User: The target is the bacterial protein Ppd6: MDLTDQRVVFTGTLQQMTRTQAIGLVHSLNGHCQSSVTSKTNFLVCGQYSKSLFDDSLYTKKEQTARDLIALGHEITILSEVEFYALISQQLKEWQRYL

The starting binder is a nanobody: QVQLQESGGGLVQAGGSLRLSCAASGGTLSRALAAWFRQAPGKAREFAAGIRPFTDATDYEDSVKGRFTISRDNAKNTMYLQMNSLKPEDTAVYYCAAVRITAGVKLPEPEKYSYWGKGTQVTVSS

Folding the sequences together gives this model.
Amino acid sequence: MDLTDQRVVFTGTLQQMTRTQAIGLVHSLNGHCQSSVTSKTNFLVCGQYSKSLFDDSLYTKKEQTARDLIALGHEITILSEVEFYALISQQLKEWQRYL
Amino acid sequence: QVQLQESGGGLVQAGGSLRLSCAASGGTLSRALAAWFRQAPGKAREFAAGIRPFTDATDYEDSVKGRFTISRDNAKNTMYLQMNSLKPEDTAVYYCAAVRITAGVKLPEPEKYSYWGKGTQVTVSS
Repeated sequence: MDLTDQRVVFTGTLQQMTRTQAIGLVHSLNGHCQSSVTSKTNFLVCGQYSKSLFDDSLYTKKEQTARDLIALGHEITILSEVEFYALISQQLKEWQRYL
Repeated sequence: QVQLQESGGGLVQAGGSLRLSCAASGGTLSRALAAWFRQAPGKAREFAAGIRPFTDATDYEDSVKGRFTISRDNAKNTMYLQMNSLKPEDTAVYYCAAVRITAGVKLPEPEKYSYWGKGTQVTVSS
């Protein structure tokens, strides 16, 4: 289980890195980034988003789209920033083992 | 759609052990938040143990801590519940459950799980 050939979408703001850095990281691990959620998306990574009094949305548009597709039976996983780093850490450990 | 099938239930003497299995088909369990819930006769379904994807962080109901161990075999697309030092109070139907929406979801929240098995009976005699 790793990011190889996986399609990744980001939503919200990551705490530890920029969007550009996160995209580069996914590419370095042989994954692919998308700008929008589709039925072929494998992962949606959720960072922080505004929770002001003027933001009535429970979810970002990307997250709502992913939730709708999961309800239709598509294999999309919605994960936190922490879980994204755990997946990367596991993949790097596997790479070490093959050397 | 993901289908979950429990196995390994049965009758066991108090102090004994059982290992429950939850095999998944039609979807990958390793990318899911997964849990075991149980329902004793006349009671509501309650959380027993859960495991998060990727971090492998686990949580257990207080009454089973130290006796039950949840684990996952990604190659077999199967989740396990090892139940040791069984007590008559552990008698219940045990259900496996899973969900692919893991961000912002806590393990003991049954309403958050999308997929459920049909359950397996565990009976612990004195």

Where do they meet?

Reply: The nanobody's CDR3 loop runs along the target strand carrying Thr77, Ile78 and Leu79. CDR2 lies against the target helix bearing Glu83 and Leu87, and CDR1 sits near target Met1 and Phe43. Numbering is sequential along each chain, not an antibody scheme. All structures and binding outcomes here are computed, not measured.

User: The first trial makes Arg31Lys in CDR1 and Ile101Val in CDR3. Arg31 touches target Met1 and Phe43 and hydrogen-bonds to Gln6, while Ile101 rests against target Arg67, Ile70 and Ile78. Should this pair be avoided?

Reply: Yes, predicted binding drops, and no reliable complex emerges. Both side chains get shorter, which may loosen their fit, but their effects can't be separated here.

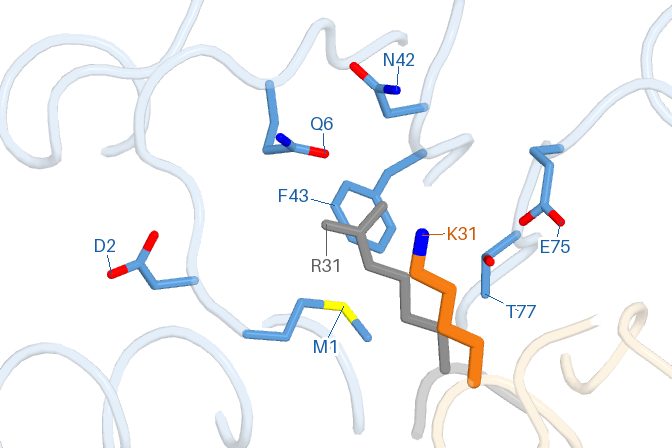
Arg31Lys near target Met1, Gln6 and Phe43, with the old side chain gray, the new one orange and target residues blue. Only one of the repeated predictions is pictured each time, with dashes for its possible hydrogen bonds; the description keeps to bonds found in a majority of the models.

User: Next come Ile101Gln and Thr102His. Beside Ile101's nonpolar contacts, Thr102 hydrogen-bonds to the target's Ile78 backbone and to Glu83. Are these tolerated without loss of affinity?

Reply: No, predicted affinity falls sharply, and the binder's placement is uncertain. A polar amide may suit the target's isoleucines poorly, or histidine may crowd the strand.

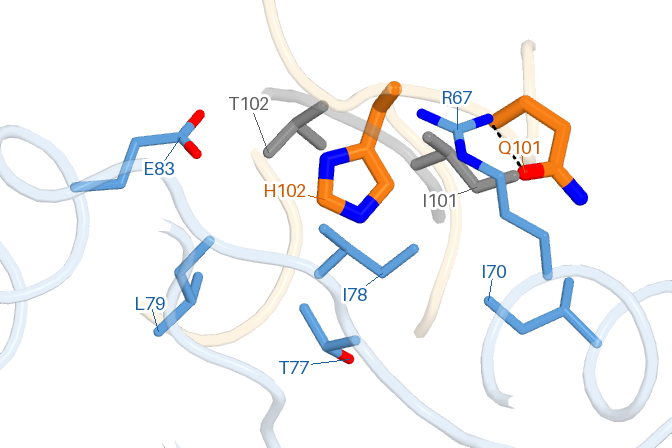
Ile101Gln and Thr102His with target Arg67, Ile70, Ile78 and Glu83.

User: Take Ser30Gly with Arg100Tyr. Ser30 grazes target Met1. Arg100 forms a salt bridge with target Glu75, hydrogen-bonds to Thr77 and pairs backbones with Ile78. Is this variant worse at binding?

Reply: No, it is predicted to be far better and becomes the best design so far. Gly30 still grazes target Met1, Tyr100 keeps only the backbone pairing, and binder Thr55 replaces Phe54 against target Glu83. The salt bridge appears dispensable, but the contacts don't explain the gain or say which mutation supplies it.

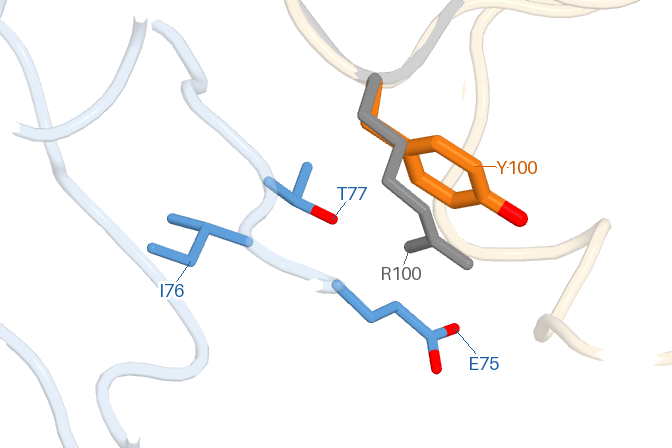
Arg100Tyr beside target Glu75, Ile76 and Thr77.

User: Building on that, consider Phe54Met and Tyr100Asn. Phe54, in CDR2, nestles among target Met1, Phe43, Leu79, Ala86 and Leu87, with a backbone bond to Gln90. Tyr100 pairs with target Ile78. How do these alter recognition?

Reply: Modelled recognition becomes much worse. The backbone bonds survive, but Met54 loses target Phe43 and Leu79 while picking up Glu83. A flexible chain may fill this hydrophobic patch less well than a ring, though Asn100 could share the blame.

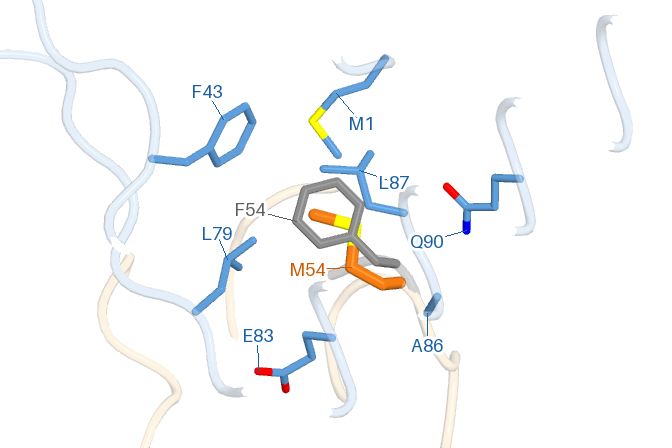
Phe54Met among target Met1, Phe43, Leu79, Ala86 and Leu87.

User: Tyr100Trp and Ile101Gln change the residue paired with target Ile78 and its neighbour against Arg67 and Ile70. Do they weaken or strengthen the grip?

Reply: They greatly weaken the predicted grip, leaving no dependable binding mode. Glutamine at 101 is again suspect, although tryptophan's bulk may also matter.

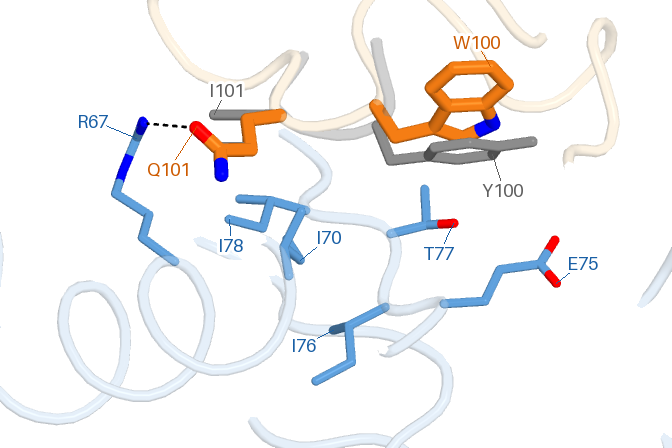
Tyr100Trp and Ile101Gln near target Arg67, Ile70, Thr77 and Ile78.

User: Arg31Leu replaces the hydrogen-bond partner of target Gln6, and Pro53Lys a residue that just brushes target Glu83. Do they bring stronger binding?

Reply: No, computed binding is far weaker, with no settled position on the target. Leucine's side chain cannot hydrogen-bond, and losing proline may make CDR2 floppier; either could be responsible.

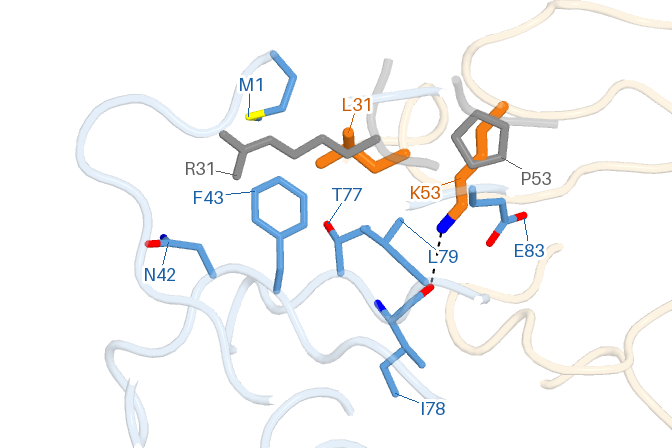
Arg31Leu and Pro53Lys with target Met1, Phe43 and Glu83.

User: Ile101Tyr alone changes the side chain against target Arg67, Ile70 and Ile78. Should it be avoided?

Reply: Yes, predicted binding drops steeply, and the complex is no longer well defined. The space between the target's helix and strand is probably too tight for the ring.

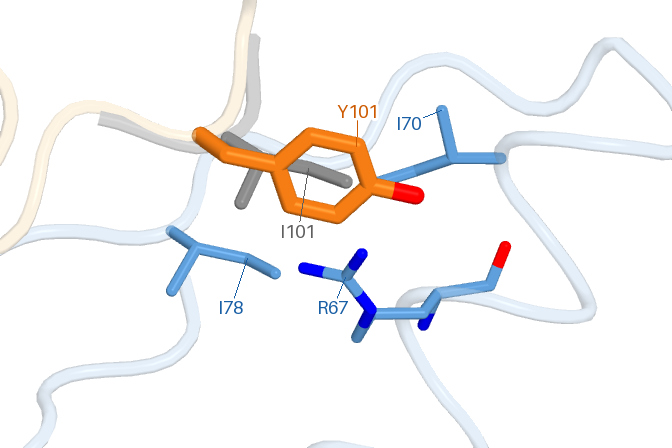
Ile101Tyr against target Arg67, Ile70 and Ile78.

User: Gly27, in CDR1, makes only glancing contact with target Glu75. Is Gly27His tolerated?

Reply: Yes, and predicted affinity even improves, making this the best design so far. His27 lies against target Glu75 and hydrogen-bonds to the backbone of Gly73. It likely extends the interface onto a target loop that glycine, lacking a side chain, can hardly reach.

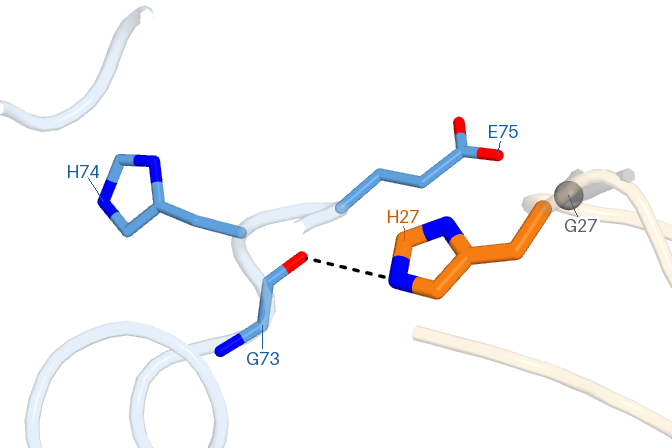
Gly27His beside target Gly73, His74 and Glu75.

User: Now take Tyr100Ala and Ala103Ile. Both original residues pair backbones with target Ile78, and Ala103 also touches Leu79 and Ser80. Is this variant worse than the best design so far?

Reply: Yes, far worse in the prediction. Neither position keeps its pairing. Ala100 merely skims target Ile70, Ile103 trades target Leu79 for Cys46, and binder His27 loses its hydrogen bond. A larger residue at 103 may pry the loop away, though the missing tyrosine could contribute.

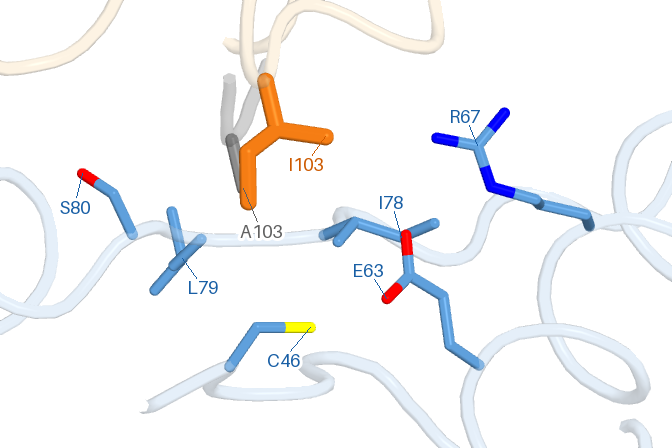
Ala103Ile near target Cys46, Ile78, Leu79 and Ser80.

User: How does Ile101Val by itself alter recognition at target Arg67, Ile70 and Ile78?

Reply: Predicted recognition is essentially unchanged, and Ile101 stays. Valine loses target Ile70 but keeps Arg67 and Ile78, so a compact nonpolar side chain seems sufficient. That points toward Lys31 as the first trial's problem, albeit in a different background.

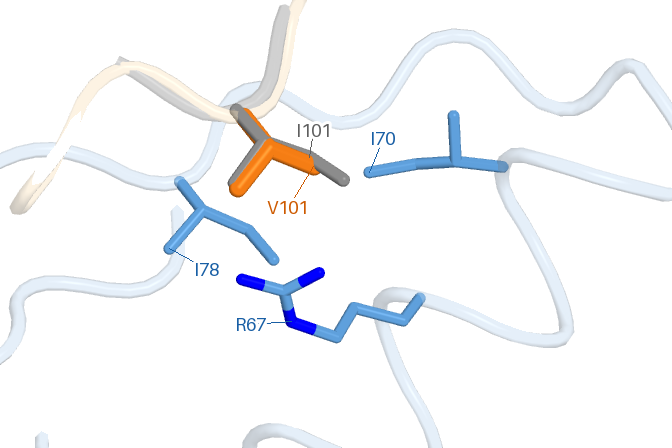
Ile101Val with target Arg67, Ile70 and Ile78.

User: Phe54Tyr changes the ring against target Phe43, Leu79, Ala86 and Leu87, and Thr102Asn the residue bonded to target Ile78 and Glu83. Do they weaken or strengthen the grip?

Reply: The modelled grip is much weaker, and no convincing arrangement appears. Tyrosine may bury a hydroxyl among nonpolar groups, or asparagine may miss threonine's hydrogen-bond geometry.

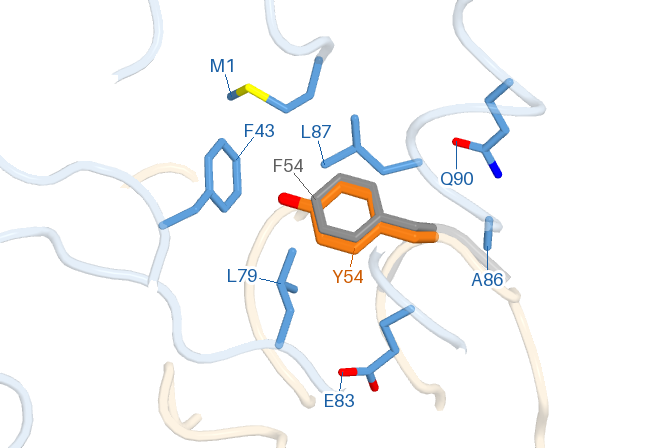
Phe54Tyr among target Phe43, Leu79, Ala86 and Leu87.

User: Gly30 lightly touches target Met1, and Thr102 bonds to the target's Ile78 backbone. Do Gly30Arg and Thr102Pro bring stronger binding?

Reply: No, predicted binding weakens greatly, with no trustworthy placement. Proline lacks both a backbone NH and a hydroxyl, so it plausibly disrupts the strand pairing. Arg30's share is unknown.

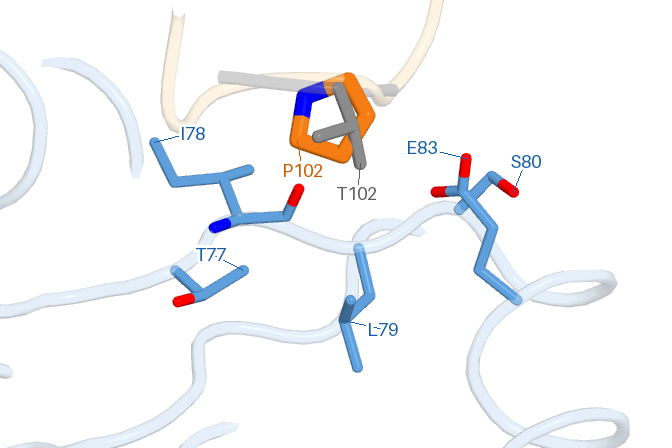
Thr102Pro beside target Ile78, Leu79 and Glu83.

User: Arg52 forms a salt bridge with target Glu83, and Phe54 covers the nearby hydrophobic patch. Should Arg52Lys with Phe54Thr be avoided?

Reply: Yes, expected binding drops heavily, and the binder finds no clear position. Lysine keeps the charge but has less reach, and threonine is probably too small for the patch. Neither is isolated.

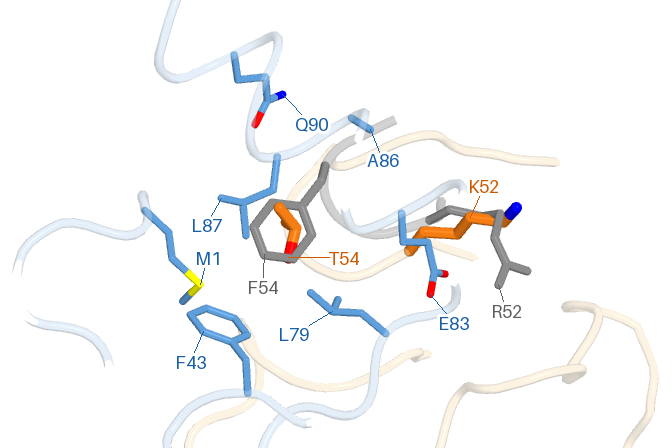
Arg52Lys and Phe54Thr near target Phe43, Leu79, Glu83 and Leu87.

User: Tyr100Ile and Thr102Ser change residues that pair with target Ile78, the latter also bonding to Glu83. Are they tolerated?

Reply: No, much of the predicted affinity is lost, and the complex is too uncertain to read contacts from. Serine keeps a hydroxyl, so isoleucine may be the more disruptive change, but this trial cannot establish that.

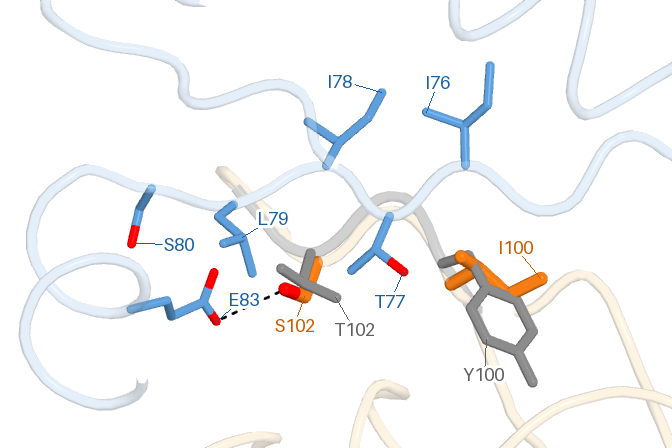
Tyr100Ile and Thr102Ser along target Thr77, Ile78 and Glu83.

User: Ala103Leu alone enlarges the residue sitting against target Ile78, Leu79 and Ser80. Is it worse at binding?

Reply: Yes, it is predicted to be far worse. Leu103 reaches target Cys46 but loses Leu79, and binder positions 100, 102 and 103 all lose their backbone pairing with target Ile78. As with isoleucine, the extra bulk seems to hold CDR3 off the strand.

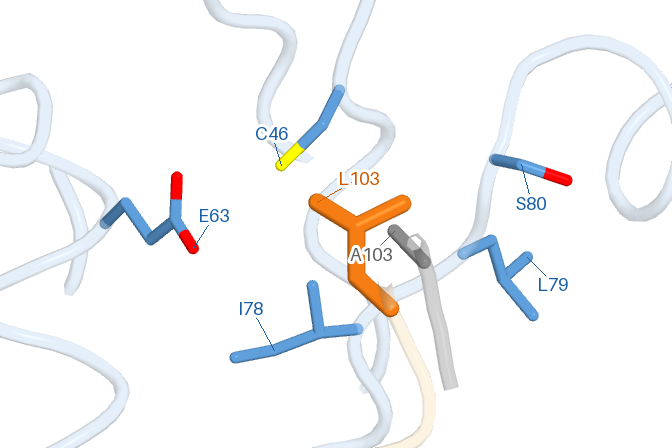
Ala103Leu near target Cys46, Ile78, Leu79 and Ser80.

User: Val99 has no consistent target contact, while Thr102 bonds to target Ile78 and Glu83. How do Val99Asn and Thr102Ser alter recognition?

Reply: Predicted recognition improves, giving a new best design so far. Ser102 keeps the backbone pairing and the Glu83 bond but drops threonine's additional bond to target Ile78. Asn99 makes no lasting contact. Binder Arg31, Pro53 and Ala103 now press against target Thr77, Glu83 and Cys46, respectively. The loops may seat more closely, though neither mutation can take sole credit.

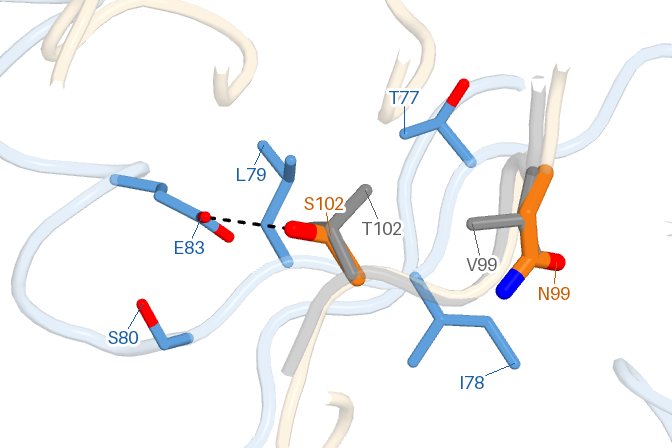
Val99Asn and Thr102Ser with target Thr77, Ile78 and Glu83.

User: Phe54 here touches target Met1, Phe43, Leu79, Ala86 and Leu87, and its backbone bonds to Gln90. Does Phe54Leu weaken or strengthen the grip?

Reply: It weakens the computed grip greatly. Leu54 loses target Phe43, Ala86 and Gln90, and takes over the packing against target Glu83 from binder Pro53 and Thr55. Being hydrophobic is apparently not enough; the patch seems to need phenylalanine's broad ring.

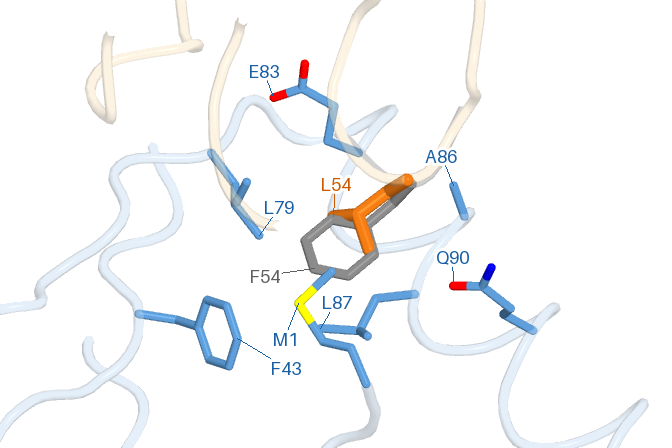
Phe54Leu among target Phe43, Leu79, Glu83, Ala86 and Leu87.

User: Arg31 bonds to target Gln6 and lies against Phe43 and Thr77, while Asp56 skims target Gln90. Do Arg31Lys and Asp56Ser bring stronger binding?

Reply: No, predicted binding weakens. Lys31 touches target Met1 and Phe43 but loses Gln6 and Thr77, and Ser56 has no steady partner. Binder His27 and Thr28 lose their bonds to target Gly73 and Glu75, though Ser102 gains one to target Ile78. Arginine may help anchor CDR1, but Ser56 could also contribute.

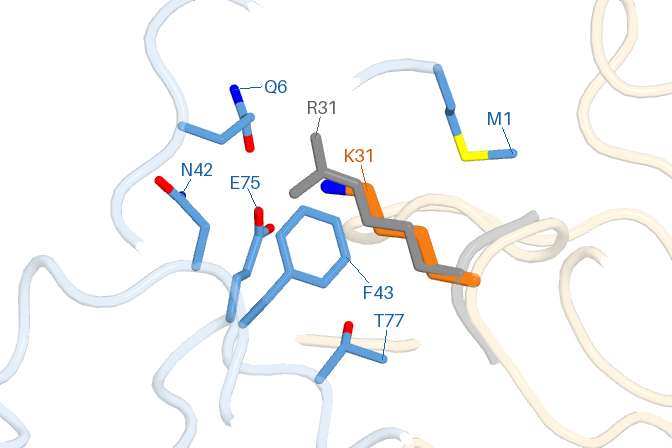
Arg31Lys near target Met1, Gln6, Phe43 and Thr77.

User: Phe54 fills the hydrophobic patch, and Thr55 rests against target Glu83 and Ala86. Should Phe54Met with Thr55Ile be avoided?

Reply: Yes, predicted binding drops. Met54 keeps target Met1, Phe43, Leu79 and Leu87 but loses Ala86 and the Gln90 bond, while Ile55 touches only target Ala86. Methionine again seems an incomplete substitute for the ring, and isoleucine may be a poor neighbour for the glutamate.

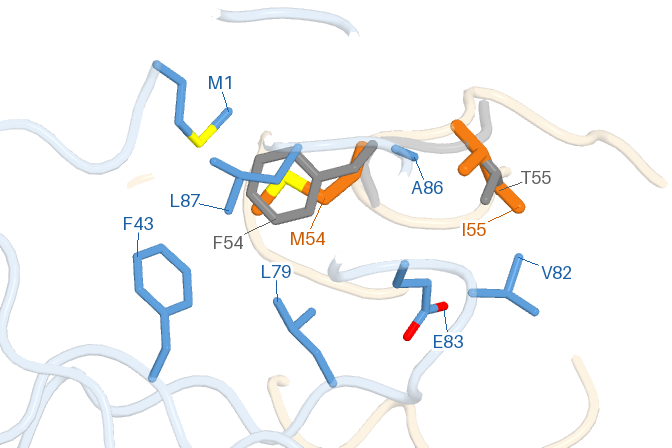
Phe54Met and Thr55Ile with target Phe43, Glu83, Ala86 and Leu87.

User: Which design is best overall?

Reply: The one carrying Gly27His, Ser30Gly, Val99Asn, Arg100Tyr and Thr102Ser. It is predicted to bind far better than the start, with a confidently modelled interface.

Its sequence is: QVQLQESGGGLVQAGGSLRLSCAASGHTLGRALAAWFRQAPGKAREFAAGIRPFTDATDYEDSVKGRFTISRDNAKNTMYLQMNSLKPEDTAVYYCAANYISAGVKLPEPEKYSYWGKGTQVTVSS

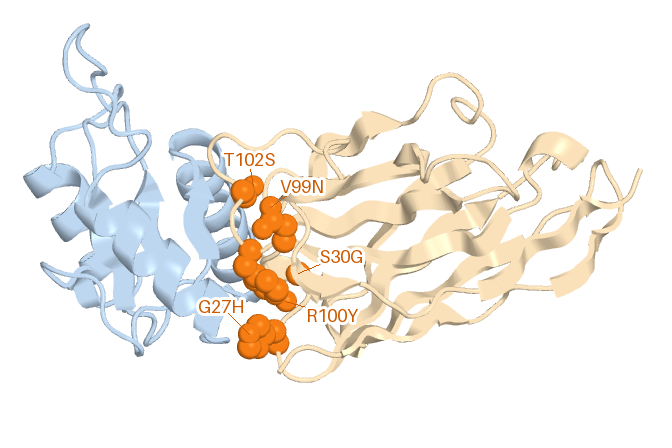
The final complex, with the target pale blue, the binder pale orange and side chains that differ from the start as orange spheres.

User: What does this target want from a binder?

Reply: The predictions favor a CDR3 whose backbone lies closely along target Ile78. That goes with a compact nonpolar residue at binder position 101, isoleucine or valine, a small hydroxyl residue at 102 to reach target Glu83, and alanine at 103. Tyrosine at 100 appears in the best designs, though its contacts don't show why.

In CDR2, they favor Phe54 across target Phe43, Leu79, Ala86 and Leu87, with Arg52 forming a salt bridge to target Glu83. In CDR1, they favor His27 reaching the target loop at Gly73 and Glu75, and Arg31 bonding to target Gln6.

The clearest changes to avoid are tyrosine at 101 and leucine at 54 or 103, each predicted to be very costly alone. Replacing Arg31 or Arg52, or putting glutamine at 101 or histidine, asparagine or proline at 102, also looks unfavorable, but that evidence comes only from paired mutations.